User: Here are the two sequences.

Target, ribosomal-protein-alanine N-acetyltransferase from Bacteroidota: MNLPPYDKFPEIDSETIILREIQDDDIKDVVEISFYDAMPALTVENAKEMQDRINLDYQNGSSIHWGIANKQTNQIMGTLGYYRGFDHGIGELGCVLKSEFYGKGFMTTAMKLAAEFGINYMVLQK

Starting minibinder, 91 residues: MIRIIFYKGEDPEEAYEAIRAVVELYIENNDLSERQIRHVYRQLREVRRELRRAGFPDGLVTLAIEYNEETGEITLSLSIRRFRFRRRRRQ

A model of the two together, with the target as the first chain:
Amino acid sequence: MNLPPYDKFPEIDSETIILREIQDDDIKDVVEISFYDAMPALTVENAKEMQDRINLDYQNGSSIHWGIANKQTNQIMGTLGYYRGFDHGIGELGCVLKSEFYGKGFMTTAMKLAAEFGINYMVLQK
Amino acid sequence: MIRIIFYKGEDPEEAYEAIRAVVELYIENNDLSERQIRHVYRQLREVRRELRRAGFPDGLVTLAIEYNEETGEITLSLSIRRFRFRRRRRQ
């Protein structure tokens, strides 16, 4: 398997979205969809703390987490990633959209891209 | 193996379409017989019915996709885990 961390954070494109690293100036836009250990963020500070934990898990090789951004505007529409390590070659892939972006195919596109990454780049167990 | 996790409030039909797209990657990447492919789609129809019935409760919806390399079988397992409600504010 080829597991995180990588030399460069892997951005993944389609025609409609970019899966990219979540940056500090994105945090205000992801509060409502930020969860850690099944607990929602209530403040920007909570969401920042959650993102810091996710970033640490990435450096430890147990997570990779993307912002789902609109390709033309760079607006964050959701988040998705592999959160709970890769024991036995198993990836747990989760996706959350902001409610205003439901029903437009963004979740399907993002999940397909991340699953392809898991199968083809990380080489998760079939 | 990929396990797919959804949080509450998602559209069940969009969730189903995302699941189907990921499952179809497994079909495309493996040499399944026509019988095995039909079995996968039967399971997908069952997943769709379960998602419609559940309506995405306040909790986690997990879909596990297991591929058995010895038999060529893909098995889908859906589970729903409800969150405990937050304590209601008194008064």
């Amino acid at each position: 398997m080829n597991l995180p961390p990588y030399d460069k954070f892997p951005e993944i494109d389609s025609e409609t979205i970019i899966l990219r690293e979540i940056q500090d100036d994105d945090i205000k836009d992801v509060v409502e969809i930020s969860f850690y250990d099944a607990m929602p963020a209530l403040t920007v500070e909570n969401a920042k703390e959650m993102q810091d934990r996710i970033n640490l898990d990435y450096q430890n090789g147990s997570s990779i987490h993307w912002g789902i951004a609109n390709k033309q505007t760079n607006q964050i529409m959701g988040t998705l990633g592999y959160y709970r390590g890769f024991d036995h070659g198993i990836g747990e892939l989760g996706c959350v959209l902001k409610s205003e972006f439901y029903g437009k195919g963004f979740m399907t596109t993002a999940m397909k891209l991340a699953a392809e990454f898991g199968i083809n780049y990380m080489v998760l167990q079939k | 193996m990929i396990r797919i996790i959804f949080y509450k409030g998602e559209d069940p039909e969009e969730a189903y379409e995302a699941i189907r797209a990921v499952v179809e990657l497994y079909i495309e990447n493996n040499d399944l017989s026509e019988r095995q492919i039909r079995h996968v789609y039967r399971q997908l129809r069952e997943v769709r019915r379960e998602l419609r019935r559940a309506g995405f409760p306040d909790g986690l919806v997990t879909l596990a996709i297991e591929y058995n390399e010895e038999t060529g079988e893909i098995t889908l397992s859906l589970s729903i885990r409800r969150f405990r409600f937050r304590r209601r504010r008194r008064q």

Where do they meet?

Advisor: The binder's first strand pairs with the target's strand at Gly91 to Leu93. Its first helix lies against the target helix running from Met107 to Asn120, and its Tyr67 rests on the target's Lys126. Every structure and outcome here is a computed prediction, not a laboratory measurement.

User: How does R3N/I4F/A21S compare in affinity with the incumbent, the best design so far?

Advisor: It is predicted to fall short of the incumbent, here the starting design. Binder Asn3 keeps the strand pairing but loses arginine's salt bridge to target Glu92 and its packing on Ile90. Binder Phe4 adds contact with target Leu93, while Ser21 only grazes the target helix. No single replacement can be blamed.

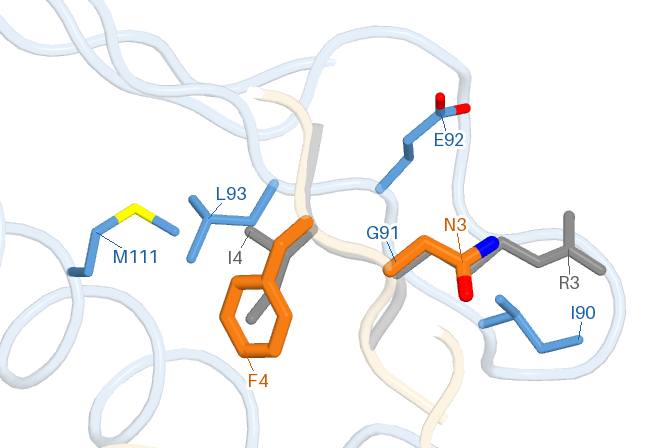
R3N and I4F near target Ile90, Glu92, Leu93 and Met111, with old side chains gray, new ones orange and target residues blue. These views use one predicted model apiece and draw its polar contacts as dashes; a bond that most other predictions lack is treated as absent in the text.

User: In what direction, if any, would A21L move binding?

Advisor: Downward, in the prediction. Leucine packs on target Thr108 and Lys112, where alanine hardly touched, but binder Ala18 loses its backbone hydrogen bond to Thr108. The extra bulk may push the helices apart.

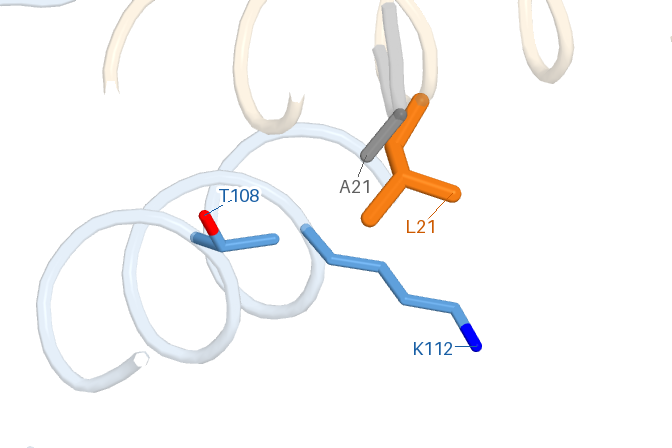
A21L beside target Thr108 and Lys112.

User: Does R3L/F6L/E14V outperform the incumbent?

Advisor: No, it is expected to underperform. Binder Leu3 loses the salt bridge and strand pairing, and Leu6 leaves target Met107 and Met111 for Gly94 and Cys95. Binder Val14 has no polar side chain to replace glutamate's hydrogen bonds to the target backbone at Gly103 and Met107.

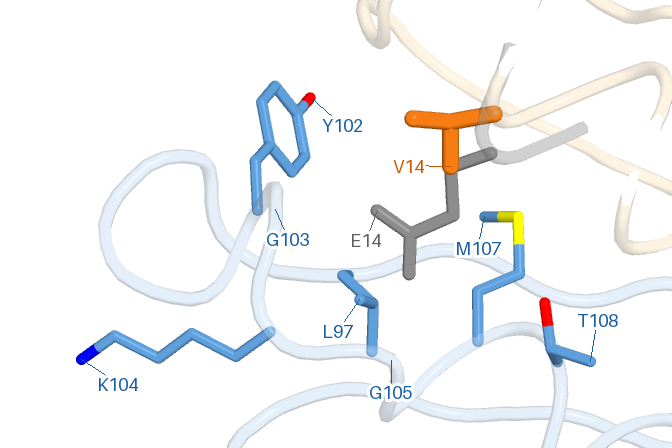
E14V near target Tyr102, Gly103 and Met107.

User: Does K8R bind less or more avidly?

Advisor: About equally, as modelled, so it is not kept. The binder's loop lysine has no stable contact, and the similarly charged arginine only brushes target Phe35 and Tyr102.

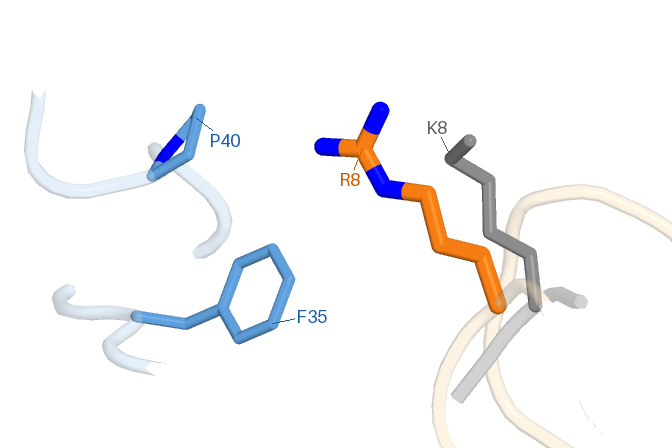
K8R near target Phe35 and Pro40.

User: What's the binding verdict on M1I/I4V/F6W?

Advisor: Unfavorable: weaker predicted binding. Binder Ile1 loses a backbone hydrogen bond to target Gly89, while Val4 still packs on Met111. The larger binder Trp6 trades target Met111 for Cys95, and binder Glu14 comes off Met107, perhaps because the space is crowded.

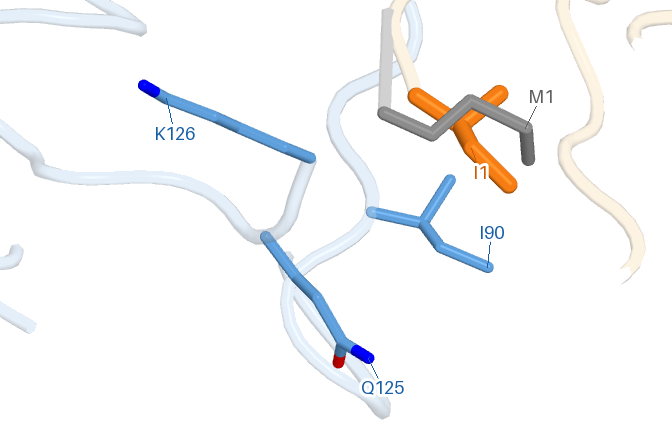
M1I beside target Ile90, Gln125 and Lys126.

User: Is R3I/Y7R/R88F predicted to be the better binder?

Advisor: Yes, predicted better, and it becomes the incumbent. Binder Ile3 gives up the salt bridge but keeps the strand pairing and packs on target Ile90 and Glu92; its beta-branched shape suits a strand. Binder Arg7 loses tyrosine's contact with target Val96, Phe88 makes no lasting contact, and Asn30 gains a hydrogen bond to target Lys126. The credit cannot be divided.

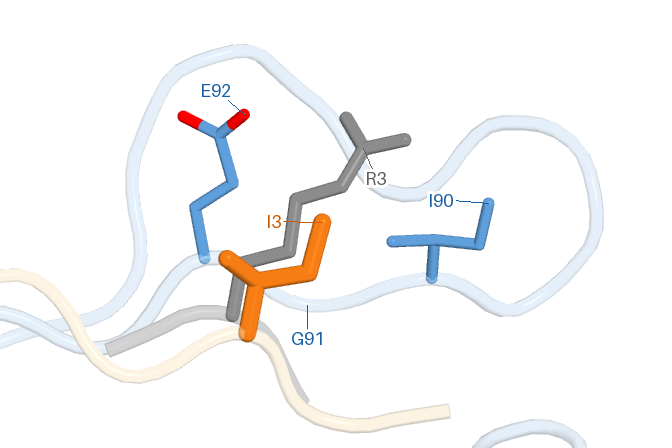
R3I beside target Ile90, Gly91 and Glu92.

User: How does F6A/E14G/L25P compare with the incumbent?

Advisor: It falls far short in the prediction, with no reliable complex. Binder Phe6 had covered target Met107 and Met111, Glu14 had bonded to Gly103, and Leu25 had packed on Lys112, Ala115 and Glu116. Alanine removes bulk, and glycine and proline probably destabilize the binder's helix.

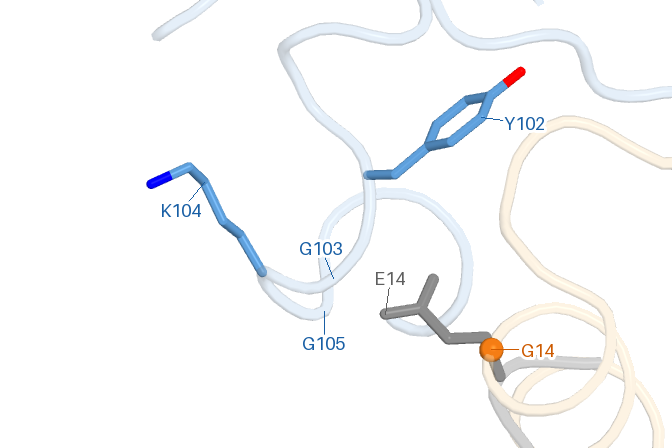
E14G near the target loop from Tyr102 to Gly105.

User: Which way would F6K/L25I/Y67Q move binding?

Advisor: Sharply downward, as computed, and the binder shifts. Its Lys6 leaves the hydrophobic target methionines, which are poor partners for a charge. Binder Ile25 loses target Ala115, Gln67 lets go of Lys126, and Met1 loses backbone hydrogen bonds to Gly91 and Gln125.

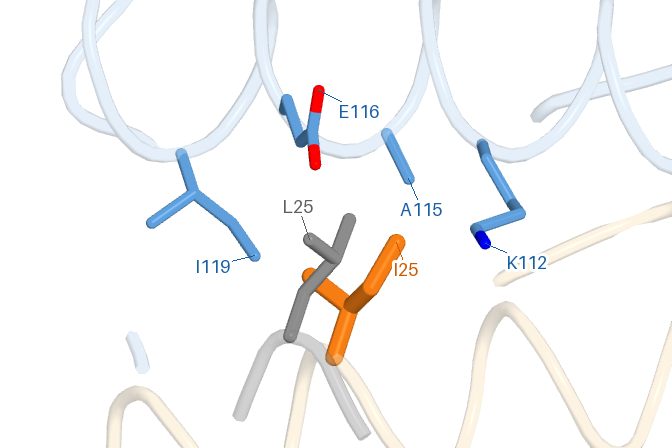
L25I facing target Lys112, Ala115, Glu116 and Ile119.

User: Does K8R/E10K/R89I outperform the incumbent?

Advisor: No, it is predicted to underperform badly, in an altered pose. Binder position 8 loses the packing it now has on target Phe35, and position 10 comes off Tyr102 and Met107. Binder position 89 has no firm contact either way. K8R alone was neutral earlier, which casts suspicion on the other replacements.

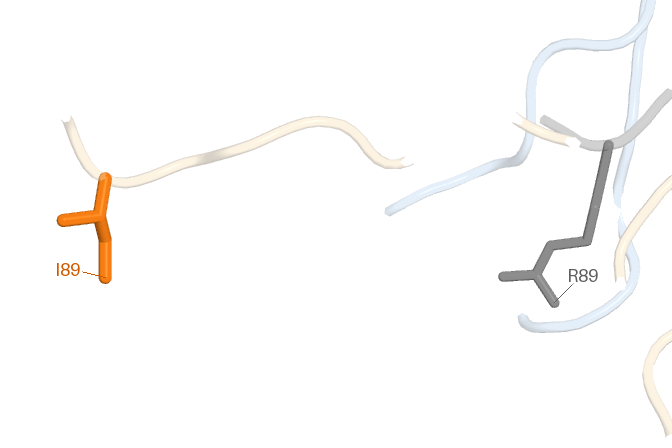
R89I, with the old binder laid onto the new pose and no target residue close enough to draw.

User: Does K8E/A21F/Y67F bind less or more avidly?

Advisor: Far less avidly, by prediction, and no dependable pose emerges. The replaced binder residues had packed on target Phe35, Lys112 and Lys126, respectively. Phenylalanine at 21 may crowd the helices, as leucine seemed to, but the charge reversal and lost hydroxyl could also matter.

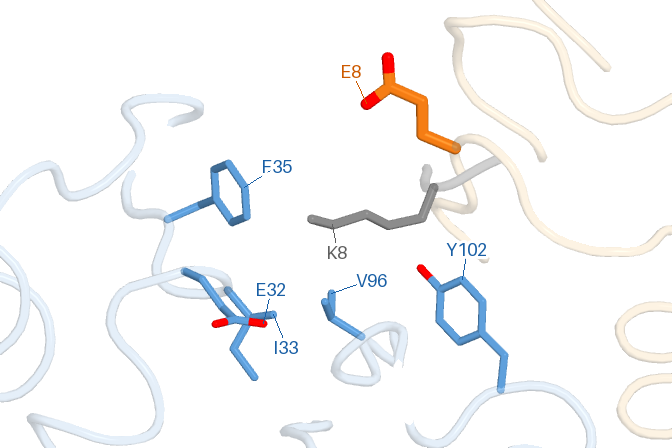
K8E near target Glu32, Phe35 and Tyr102, with the mutant laid onto the earlier pose.

User: What's the verdict on L25V?

Advisor: Favorable: stronger predicted binding, so it is carried forward. Valine packs on the same target residues, Lys112, Ala115 and Glu116, but the binder shifts. Its Asn29 now reaches target Ile119 and hydrogen-bonds to Asn120, and its Asn30 gains a backbone hydrogen bond to Lys126, though some packing elsewhere is lost. The shorter side chain may let this end of the helix settle closer.

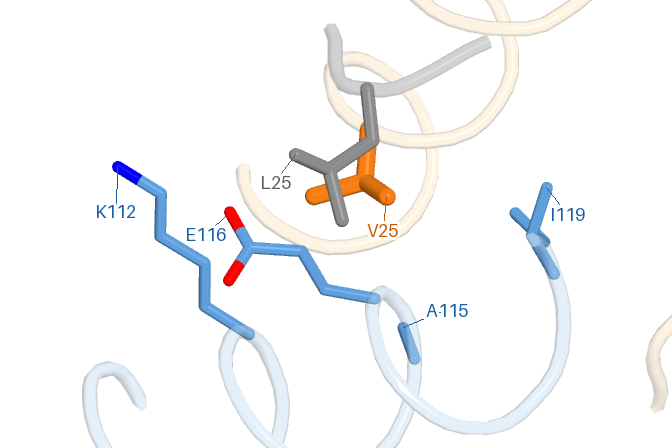
L25V facing target Lys112, Ala115, Glu116 and Ile119.

User: Is I5Y predicted to be the better binder?

Advisor: No, predicted worse. Tyrosine adds packing on target Tyr83, Leu93 and Gly94, but the backbone hydrogen bond to Cys95 disappears, and binder Asn30 loses contacts with target Lys126. The large ring may gain its contacts at the expense of the binder's overall fit.

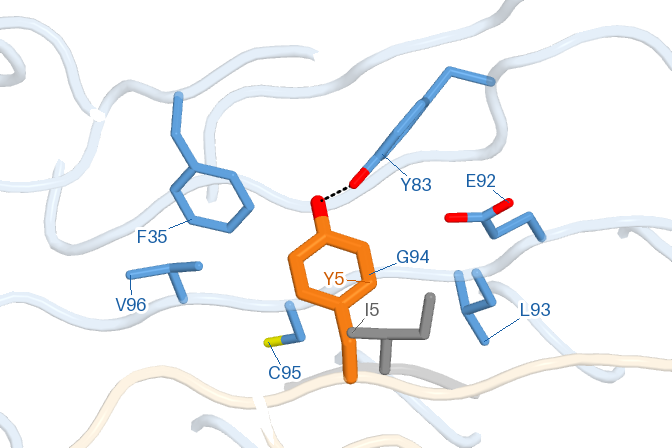
I5Y near target Tyr83 and the strand from Glu92 to Val96.

User: How does I3K/E10R/R90F compare with the incumbent?

Advisor: It is expected to fall short. Binder Lys3 loses packing on target Ile90 and forms no salt bridge with Glu92, despite its opposite charge. Binder Arg10 only skims target Tyr102, as glutamate did, and Phe90 just grazes target Leu42.

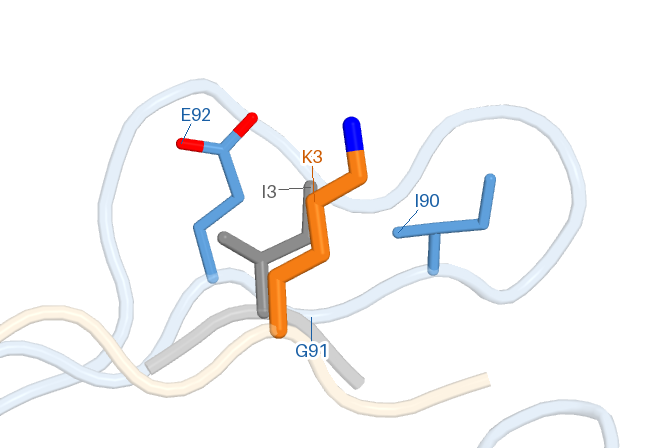
I3K beside target Ile90, Gly91 and Glu92.

User: In what direction would I2L/I5H/R90F move binding?

Advisor: Upward, in the model, giving a new incumbent with a shifted pose. Binder Leu2 moves from target Ile119 to Tyr82 and Gly91. Binder His5 hydrogen-bonds to target Tyr83 and Glu92 while keeping the backbone bond to Cys95; its compact polar ring may suit this spot better than tyrosine. Binder Phe90 packs on target Tyr83 and Gly94 to Val96, where arginine had no hold. Their individual contributions are unresolved.

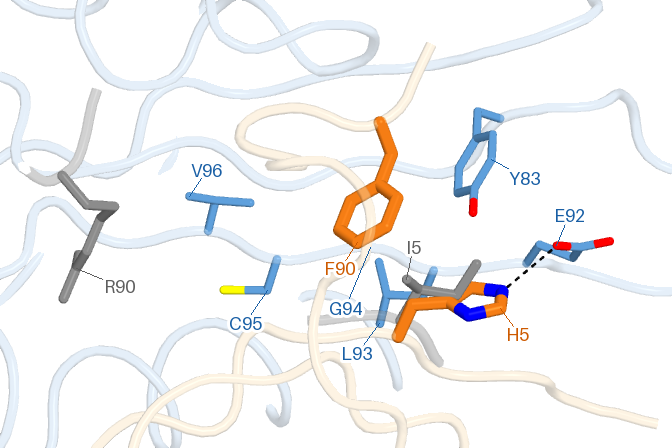
I5H and R90F near target Tyr83, Glu92, Cys95 and Val96.

User: Does R86K/F88Y/F90L outperform the incumbent?

Advisor: No, they are predicted to perform alike, and the incumbent stays. None of the replaced binder residues holds the target, so Phe90's packing is gone. Binder Asn29 and Asn30 regain hydrogen bonds to target Asn120 and Lys126. Either these compensate, or the tail's packing matters little.

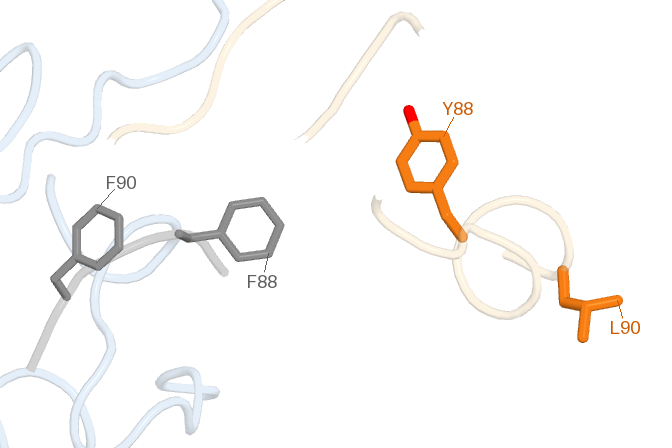
F88Y and F90L, with the old binder laid onto the new pose and no target residue close enough to draw.

User: Does V22N/F85W/R89A bind less or more avidly?

Advisor: Much less avidly, as predicted, with no trustworthy complex. Binder Val22 had packed on target Met111 and Ala115, a hydrophobic patch unlikely to welcome asparagine. Binder Phe85 had touched target Asp37, and Arg89 had packed around Ile33 and hydrogen-bonded to Gln51. Any of these changes could be responsible.

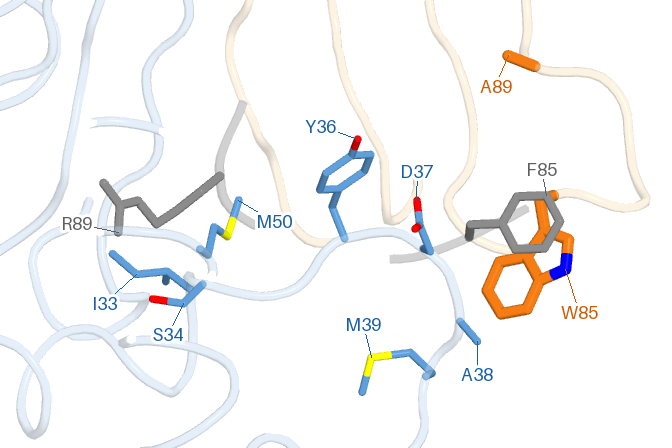
R89A and F85W near target Ile33, Ser34 and Asp37, with the mutant laid onto the earlier pose.

User: What's the verdict on E14H/A18K/R86G?

Advisor: Favorable: binding is computed to strengthen, and this mutant takes over in a shifted pose. Binder His14 trades a hydrogen bond to target Gly103 for packing on Tyr102 and Met107. Binder Lys18 lays its long chain along target Met107 and Met111 and hydrogen-bonds to the Cys95 backbone, beyond alanine's reach. Binder Gly86 has no stable contact, and Phe6 leaves target Met107. The helix replacements plausibly explain the gain, though neither is isolated.

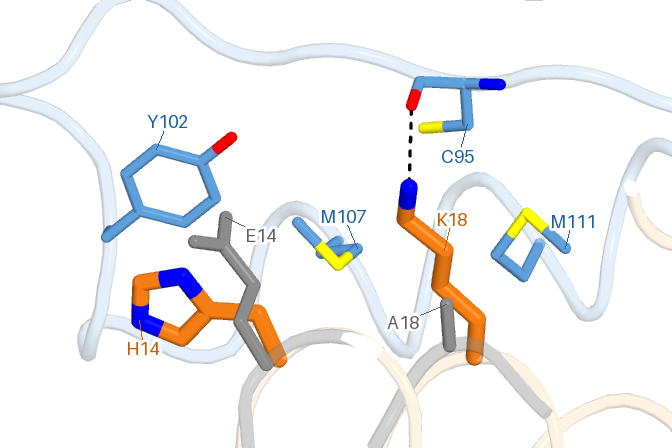
E14H and A18K near target Cys95, Tyr102, Met107 and Met111, with the old binder laid onto the new pose.

User: Is I3K/N29S/Y67F predicted to be the better binder?

Advisor: No, predicted worse. Binder Lys3 keeps isoleucine's contacts this time, but the shorter Ser29 loses the hydrogen bond to target Asn120. Binder Phe67 still packs on target Lys126 but loses its backbone bond there, as does binder Met1. This end of the interface seems to loosen.

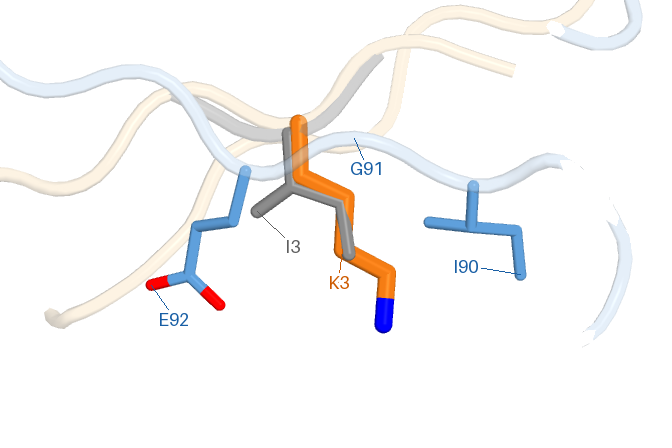
I3K beside target Ile90, Gly91 and Glu92.

User: How does K18E/Y26D/R87H compare with the incumbent?

Advisor: It is predicted to fall far short, with no credible pose. Glutamate at binder position 18 cannot donate lysine's hydrogen bond to the target's Cys95 backbone, and aspartate at 26 removes a ring that packed on target Ile119 and Lys126. Acids beside these hydrophobic residues are probably costly. Binder Arg87 had no steady contact to lose.

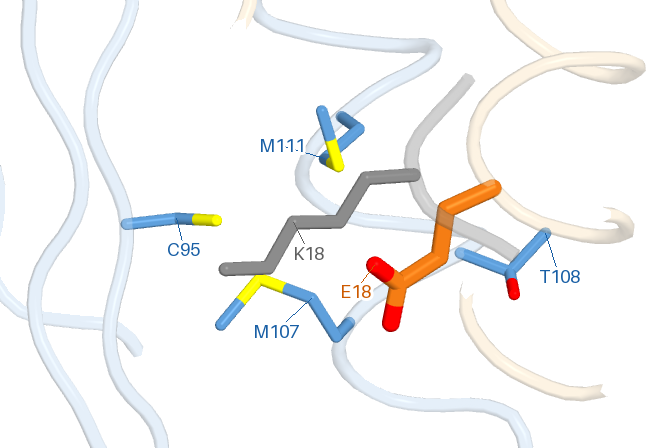
K18E near target Cys95, Met107, Thr108 and Met111.

User: Which design comes out best overall?

Advisor: The one carrying I2L/R3I/I5H/Y7R/E14H/A18K/L25V/R86G/R88F/R90F. It is predicted to bind far better than the start, with a confidently modelled interface.

Final sequence: MLIIHFRKGEDPEHAYEKIRAVVEVYIENNDLSERQIRHVYRQLREVRRELRRAGFPDGLVTLAIEYNEETGEITLSLSIRRFRFGRFRFQ

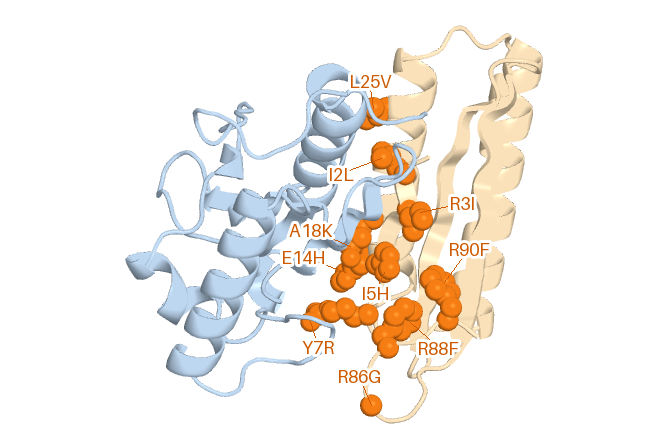
The whole final complex, with the target pale blue, the binder pale orange and side chains that differ from the start as orange spheres.

User: What does this target want from a binder?

Advisor: The predictions favor a strand paired with target Gly91 to Leu93, with hydrophobic side chains at binder positions 2 to 4 and a histidine at 5 bonding to target Tyr83 and Glu92. The salt bridge from binder position 3 appears dispensable.

Along the binder's helix, they favor His14 and Lys18 against target Met107, with the lysine reaching Cys95, then a small residue at 21 and valines at 22 and 25 facing the target helix. At the far end, binder Tyr26 and Tyr67 pack on target Lys126, and Asn29 supplies a hydrogen bond to target Asn120. Much of this rests on combined replacements; only L25V improves predicted binding alone.

The predictions disfavor leucine at binder position 21 and tyrosine at 5, despite their added contacts. More tentatively, they argue against replacing binder Phe6, putting glycine or proline in the first helix, and placing acidic or small polar side chains against the target's hydrophobic Met111, Ala115 and Ile119.